# Mutating a minibinder against a YdhG-like protein

A loop tyrosine stood out on the target, a YdhG-like domain-containing protein from Micrococcales, because both helices of the starting minibinder met it. All structures and outcomes here were computed by modelling, and none was confirmed by experiment.

Target sequence: MGTAVITYLSTIDGADRAALERVYKIAREIVPEAQEGTSYGMAALIYRGKGLIATVRAKKFLALYPYSGAVVAANLNVLANFETTTGSIHYSAEHQLPDIALQSIVTARRAEIDAKTR

Starting binder sequence: GEPTEEEAREDAIDALEDLIGFLLAYAELGAQLDPEATLREFEQKRRAFREALRLFERKRAENRQ

Folding the sequences together gives this model.
Amino acid sequence: MGTAVITYLSTIDGADRAALERVYKIAREIVPEAQEGTSYGMAALIYRGKGLIATVRAKKFLALYPYSGAVVAANLNVLANFETTTGSIHYSAEHQLPDIALQSIVTARRAEIDAKTR
Amino acid sequence: GEPTEEEAREDAIDALEDLIGFLLAYAELGAQLDPEATLREFEQKRRAFREALRLFERKRAENRQ
């Protein structure tokens, strides 16, 4: 249906593109029914009408945005080597989040969406 | 079925929190956002909040009859 993620990624080349693609690949393995769309002005995977995750290139870092400060806070133990903000995790092509961290974050956000959706 | 008053209240709170979340994302990552899509999404979310609030107000009024 939507093409927002693939369209956004087409504007990015090299190692940054590969790093961003990897995040979406892992997220789709966990939530295969997620669809591409836009949420909070970012290309994102959408699950049950809510932003599941987005990951974007900023000027000096790549950002993972799980649409939930609670999800970031609950996963600080697997994010010890990464800078975090209230709502995002910063990474780079040279220092990517390990699979286990990405899986934990996506799973937590999916569960949060499922708990709030009637 | 239609939502209960309590469900409508929670829906309105959720819509407001969604607007706040968008503002926070914009403050953090705004340079990365498409201007036209951003404005469109703000308008959509503002409208959704007002609609949810009106429904809550209607349900509250119905229950106080």

That tyrosine was the target's Y40, surrounded by D18, F22 and A25 from the binder's first helix and E41 and K45 from its second. Elsewhere, binder D11 and D14 formed salt bridges with target R118 and K116, respectively. Each candidate made one mutation in the working design, the best binder so far, and was compared with it.

## 1. D18I

In the binder's first helix, D18 lay against target Y40 and hydrogen-bonded to it. Swapping in isoleucine was predicted to leave a weaker binder. The model could no longer place the binder with confidence. Isoleucine cannot hydrogen-bond through its side chain, so the loss of a polar partner for Y40 was a plausible cause.

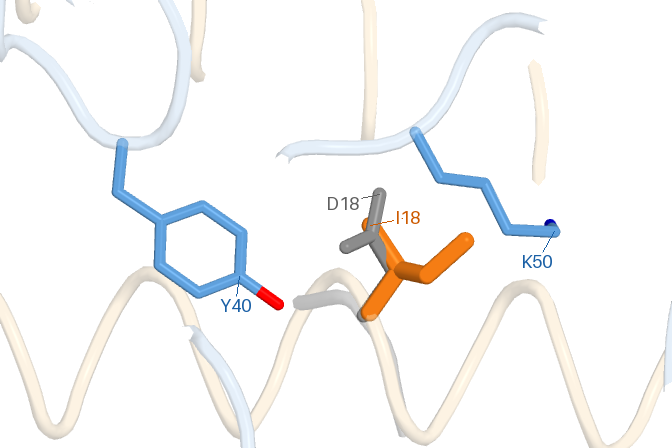
D18I laid onto the earlier design's pose near target Y40 and K50, with the old side chain gray, the new one orange and target residues blue. Dashes in these pictures mark polar contacts in a single prediction; only those that persist from model to model count as bonds in the text.

## 2. E28H

Histidine replaced E28, which hydrogen-bonded from the binder's first helix to target T85 and S88. The model suggested that this left affinity lower than before. No reliable binding arrangement emerged. Histidine, shorter and usually neutral, may have been unable to meet those hydroxyl-bearing residues as the carboxylate had.

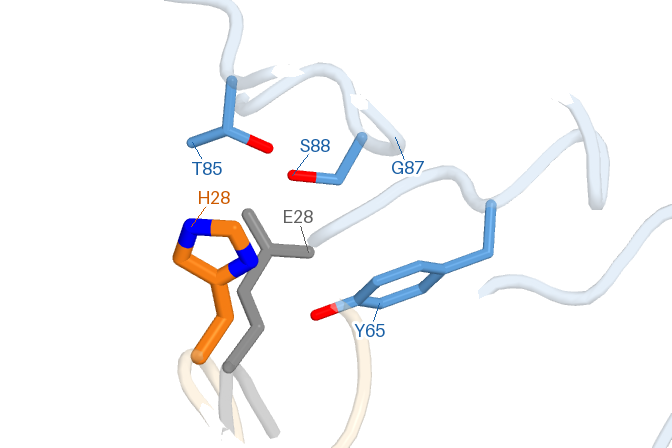
E28H beside target Y65, T85, G87 and S88.

## 3. F22M

Binder F22, a first-helix residue resting on target Y40, became methionine. In the prediction, this variant's engagement with the target likely intensified, and F22M entered the working design. M22 rested on the same tyrosine, so the contacts alone did not explain the gain. Perhaps a flexible chain fitted there more easily than a rigid ring.

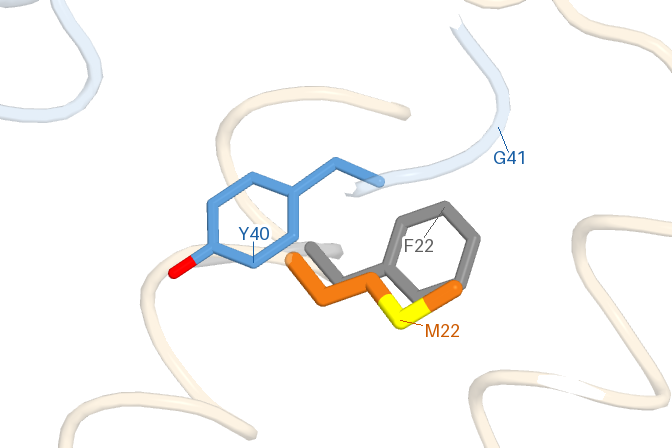
F22M with target Y40 and G41.

## 4. A25L

Leucine took the place of A25, whose methyl group lay between the binder's first helix and target Y40 and Y65. Our model suggested that A25L severely hindered recognition of the target. The binder's placement became uncertain, possibly because a space that suited alanine could not hold a branched side chain.

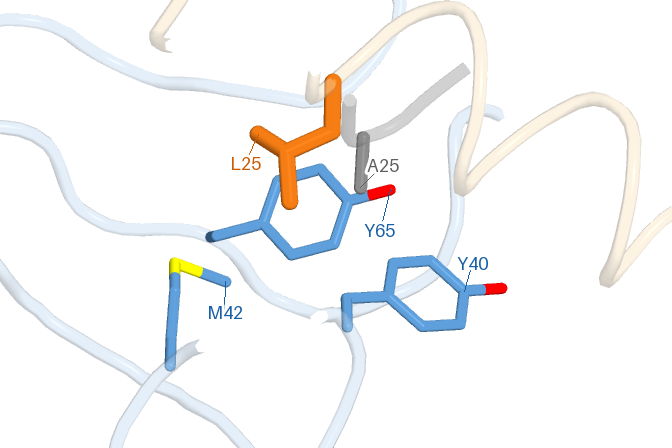
A25L among target Y40, M42 and Y65.

## 5. E41H

From the binder's second helix, E41 touched target S39 and hydrogen-bonded to the backbone of target Y40 and G41. Histidine here was predicted to make a much weaker binder. The model found no convincing bound structure. A carboxylate can accept hydrogen bonds from neighboring backbone amides, an arrangement histidine probably could not reproduce.

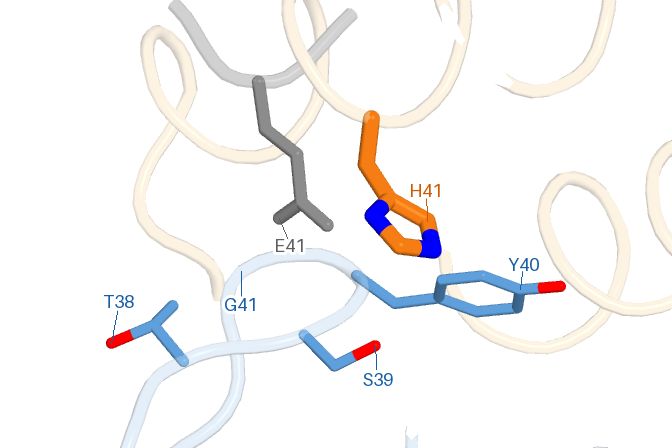
E41H alongside target T38, S39, Y40 and G41.

## 6. E7W

Early in the binder's first helix, tryptophan replaced E7, which leaned on target R118. Modelled affinity came out lower than before. W7 found no lasting partner, binder D11 lost its salt bridge to R118, and a backbone hydrogen bond between binder D34 and target G41 disappeared. The glutamate may have helped keep the arginine in position.

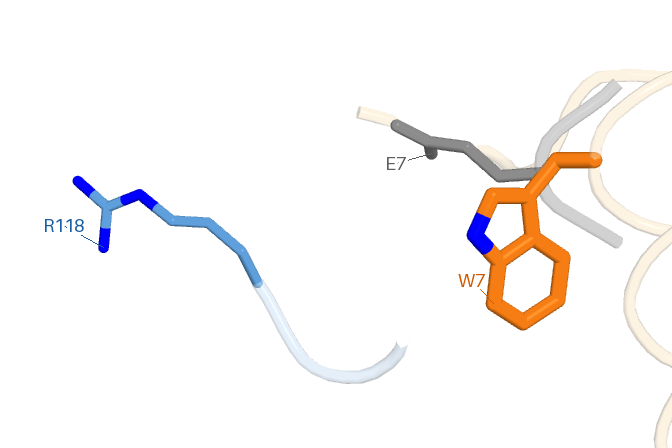
E7W and target R118.

## 7. M22W

The methionine now at binder position 22, lying against target Y40, was changed to tryptophan. Computed engagement with the target likely faded, so methionine stayed. W22 still touched Y40, but the backbone bond between binder D34 and target G41 was lost. With both phenylalanine and tryptophan ranking below methionine, this spot seemed to prefer a slimmer, pliable side chain.

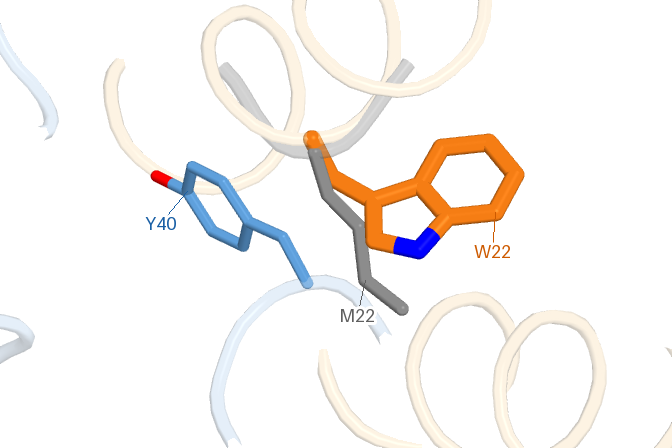
M22W next to target Y40.

## 8. E7Y

This candidate put tyrosine in place of binder E7, the neighbor of target R118. Our model suggested that E7Y hindered recognition. Y7 made no consistent contact, the salt bridge from binder D11 to R118 broke again, and binder L33 and D34 lost their contacts with target G41. Both aromatic replacements removed a negative charge near the arginine, which may explain their shared outcome.

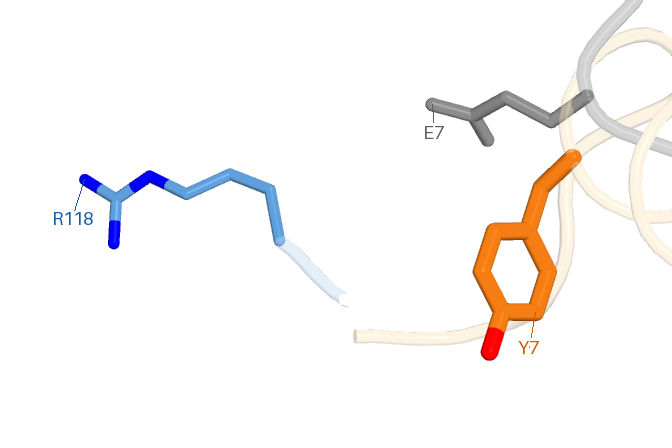
E7Y shown with target R118.

## 9. G21L

G21, in the binder's first helix, only grazed target Y40 and Y65. Swapping in leucine was predicted to give a stronger binder, and G21L joined F22M in the working design.

L21 nestled against target Y40, S68 and T86. Binder D14, L24 and E28 gained packing against target K116, T86 and F61, respectively. Meanwhile, binder A25 lost touch with Y40, and E28 gave up hydrogen bonds to target T85 and G87. Leucine probably filled a vacant space, and it may also have steadied the helix, since it favors helices more than glycine does.

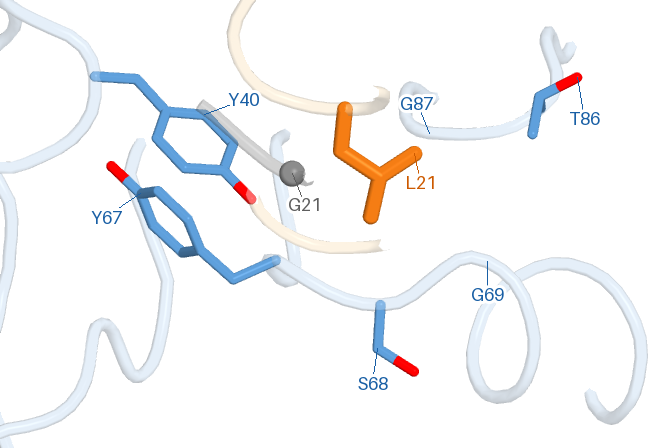
G21L among target Y40, Y67, S68, G69, T86 and G87.

## 10. A25W

Binder A25, which now touched only target Y65, became tryptophan. The model put affinity far lower than before.

W25 contacted target Y40, M42 and Y65 and hydrogen-bonded to the Y40 backbone. However, binder E28 traded its hold on target F61 and Y65 for T85, and binder L21 exchanged target T86 for Y67. The large ring apparently made its contacts at its neighbors' expense, a reason to inspect the whole interface after any mutation.

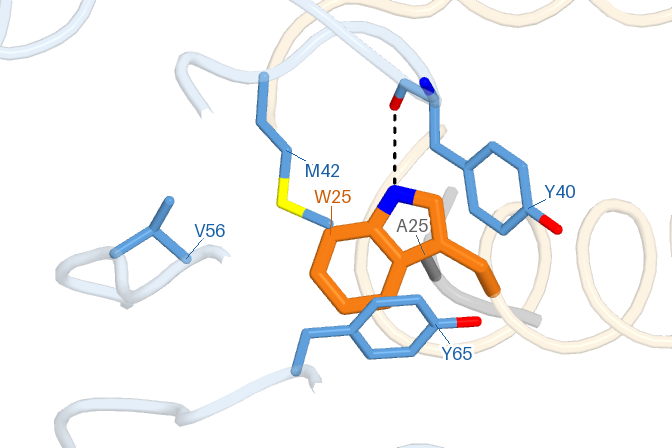
A25W with target Y40, M42, V56 and Y65.

## 11. E17S

Serine replaced E17, which reached from the binder's first helix to hydrogen-bond with the backbone of target G69. Predicted engagement likely remained steady, and the working design kept glutamate. S17 had no regular contact with the target, suggesting that the hydrogen bond contributed little overall.

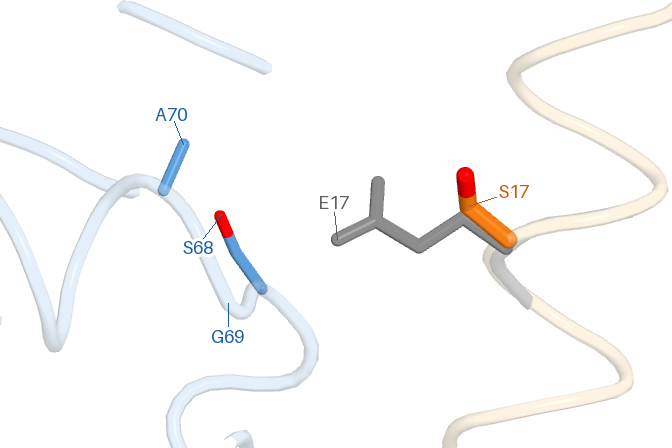
E17S near target S68, G69 and A70.

## 12. A25E

Binder A25, against target Y65, was next changed to glutamate. Our model suggested that A25E greatly hindered recognition. E25 pressed against target Y40, M42 and Y65. Burying a charge there may have been costly, but leucine and tryptophan had also fared badly, so excess size was the simplest common explanation.

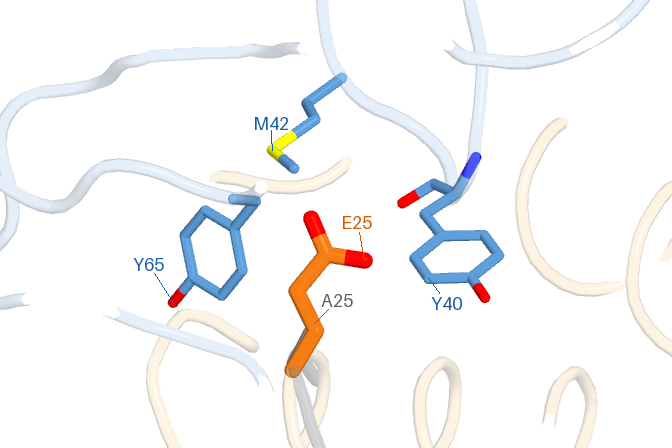
A25E beside target Y40, M42 and Y65.

## 13. D34P

D34, in the loop between the binder's helices, had no persistent target contact by this stage. Swapping in proline was expected to leave a stronger binder, and D34P was carried forward. P34 merely brushed target G41, while binder E41 lost its packing against target Y40, so the contacts offered little explanation. Proline restricts the backbone and may have held the loop in a favorable shape.

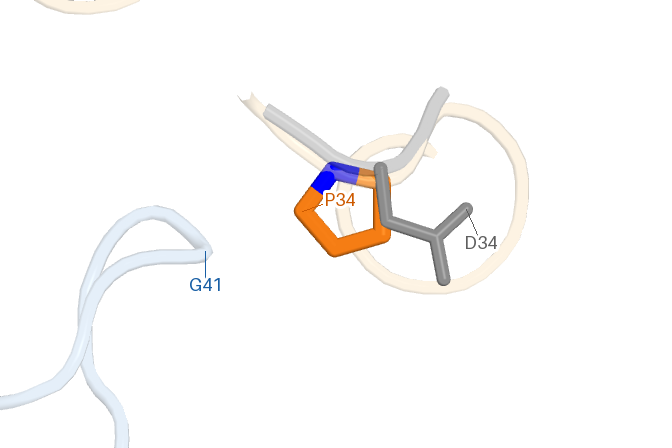
D34P and target G41.

## 14. R54A

Alanine replaced R54, a residue of the binder's second helix with no stable contact to the target. The model suggested that affinity stayed about where it was, and the mutation was not kept. A54 also stayed out of the interface, which probably explained the indifference.

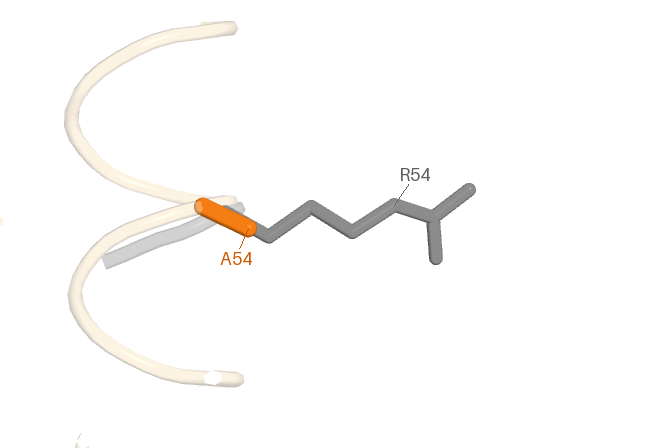
R54A, with no target residue close enough to draw.

## 15. L55E

The adjacent binder residue, L55, likewise lacked a regular target partner and became glutamate. Modelled engagement likely held steady, leaving the working design unchanged. E55 gained no partner, so the added charge presumably sat too far from the target to matter.

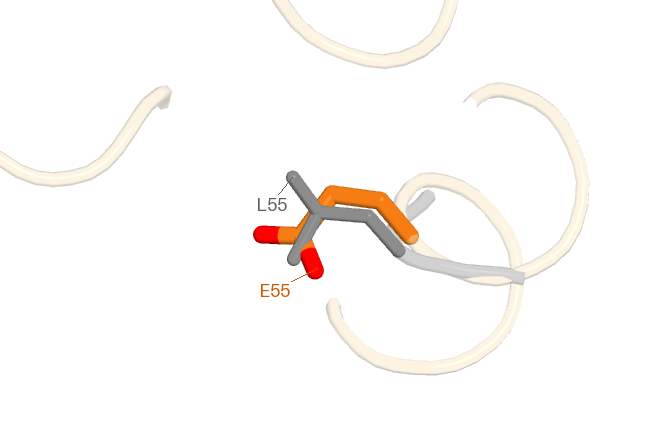
L55E, with no target residue near enough to appear.

## 16. E17Y

Binder E17, hydrogen-bonded to the backbone of target G69, was changed to tyrosine. Our model suggested that E17Y impaired recognition. Y17 kept a bond to that backbone and also lay against G69, but binder D18 lost its packing with target Y40. Since serine had been tolerated, the ring's bulk was a likelier cause than the missing charge.

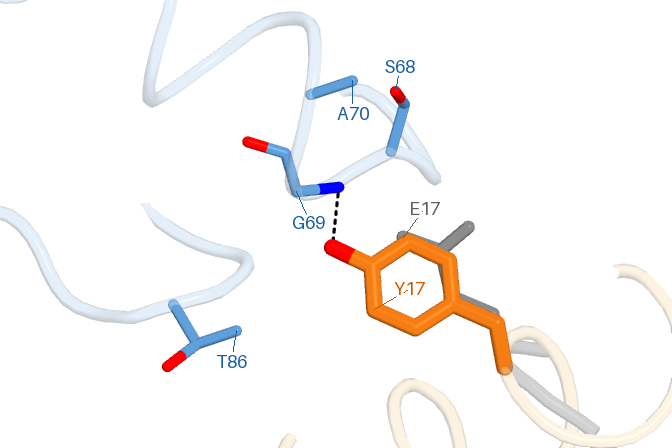
E17Y near target S68, G69, A70 and T86.

## 17. L33Q

In the binder's loop, L33 rested on target M42. Swapping in glutamine was predicted to leave an about equally good binder, and leucine was retained. Q33 touched target G41 instead, binder Q32 lost its hydrogen bond to the target's R57 backbone, and binder E41 lost contact with target S39. This edge of the interface seemed able to absorb some rearrangement.

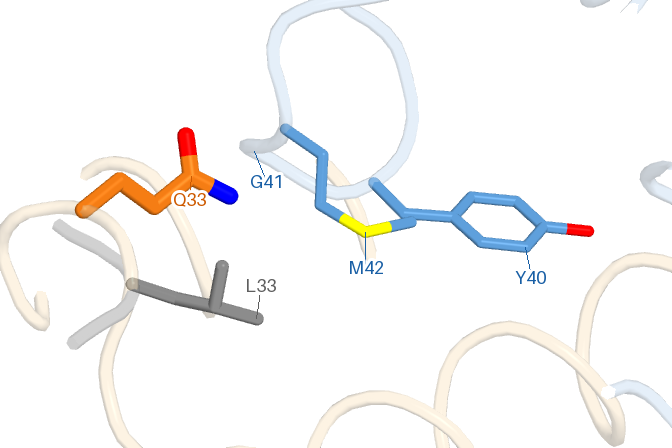
L33Q alongside target Y40, G41 and M42.

## 18. L21F

Phenylalanine replaced binder L21, which sat against target Y40, S68 and T86. The model suggested lower affinity than before, so leucine stayed. F21 kept those partners and added target G69, leaving no lost contact to blame. Leucine may have matched the space best, with glycine too small and phenylalanine too broad or rigid.

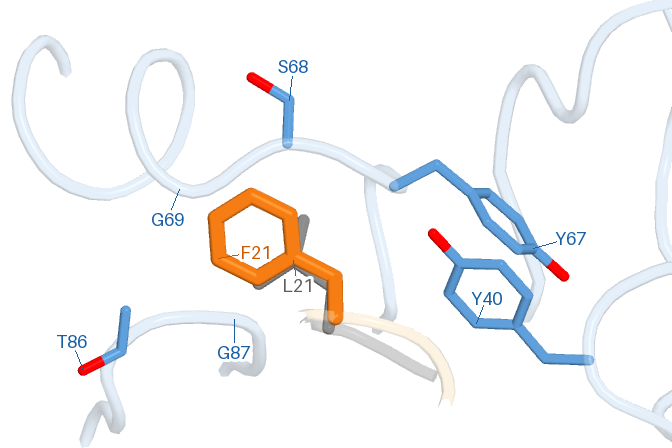
L21F with target residues including Y40, S68, G69 and T86.

## 19. E28M

Methionine replaced binder E28, which by now lay against target F61 and H90 and hydrogen-bonded to target Y65, S88 and H90. Predicted engagement likely faded sharply, and the mutation was dropped. The model could not settle on a trustworthy complex. Methionine offered similar reach without the polarity, so this result and E28H together pointed to a need for the carboxylate.

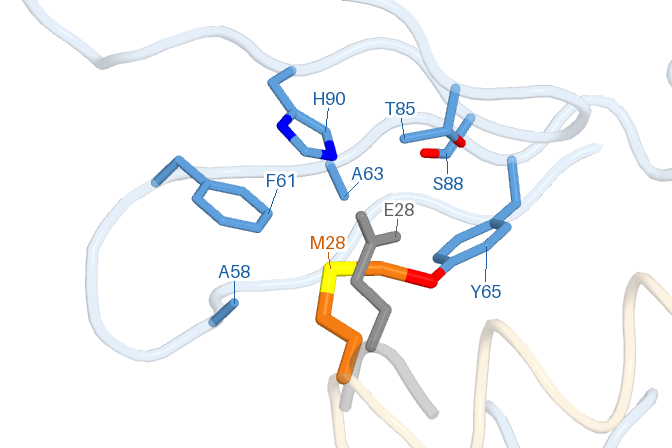
E28M with target residues including F61, Y65, S88 and H90.

## What this target wanted from a binder

The best design overall was G21L/F22M/D34P. Its predicted binding was far better than that of the starting design, and its interface was modelled with confidence.

Final binder sequence: GEPTEEEAREDAIDALEDLILMLLAYAELGAQLPPEATLREFEQKRRAFREALRLFERKRAENRQ

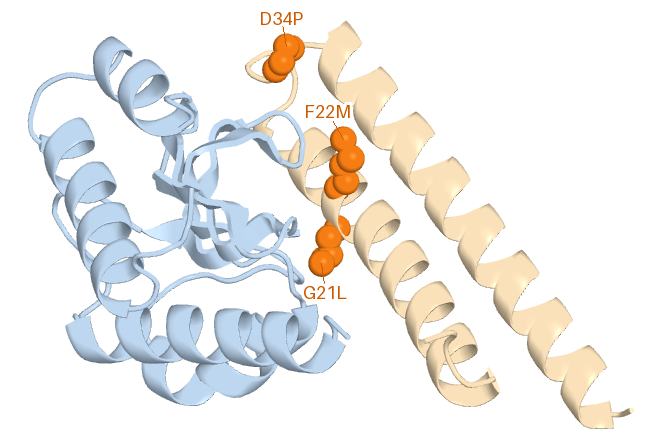
The whole final complex, with the target pale blue, the binder pale orange and the side chains that differ from the start as orange spheres.

The predictions favored medium-sized, nonaromatic hydrophobic side chains against target Y40, namely leucine at binder position 21 and methionine at 22. They favored a small alanine at 25, facing target Y65, and proline at 34 in the binder's loop.

Around these, they favored acidic binder residues: D18 for target Y40, E28 for target Y65, S88 and H90, and E41 for the backbone of target Y40 and G41. Binder E7 was also worth keeping, although it made no steady contact in the final complex. The salt bridges from binder D11 and D14 to target R118 and K116 remained, but were never tested by mutation.

Serine at binder position 17, glutamine at 33, alanine at 54 and glutamate at 55 made little computed difference. The predictions argued against aromatic rings at 7, 17, 21 and 22 and against replacing D18, and most strongly against enlarging A25 or giving up the carboxylate of E28 or E41.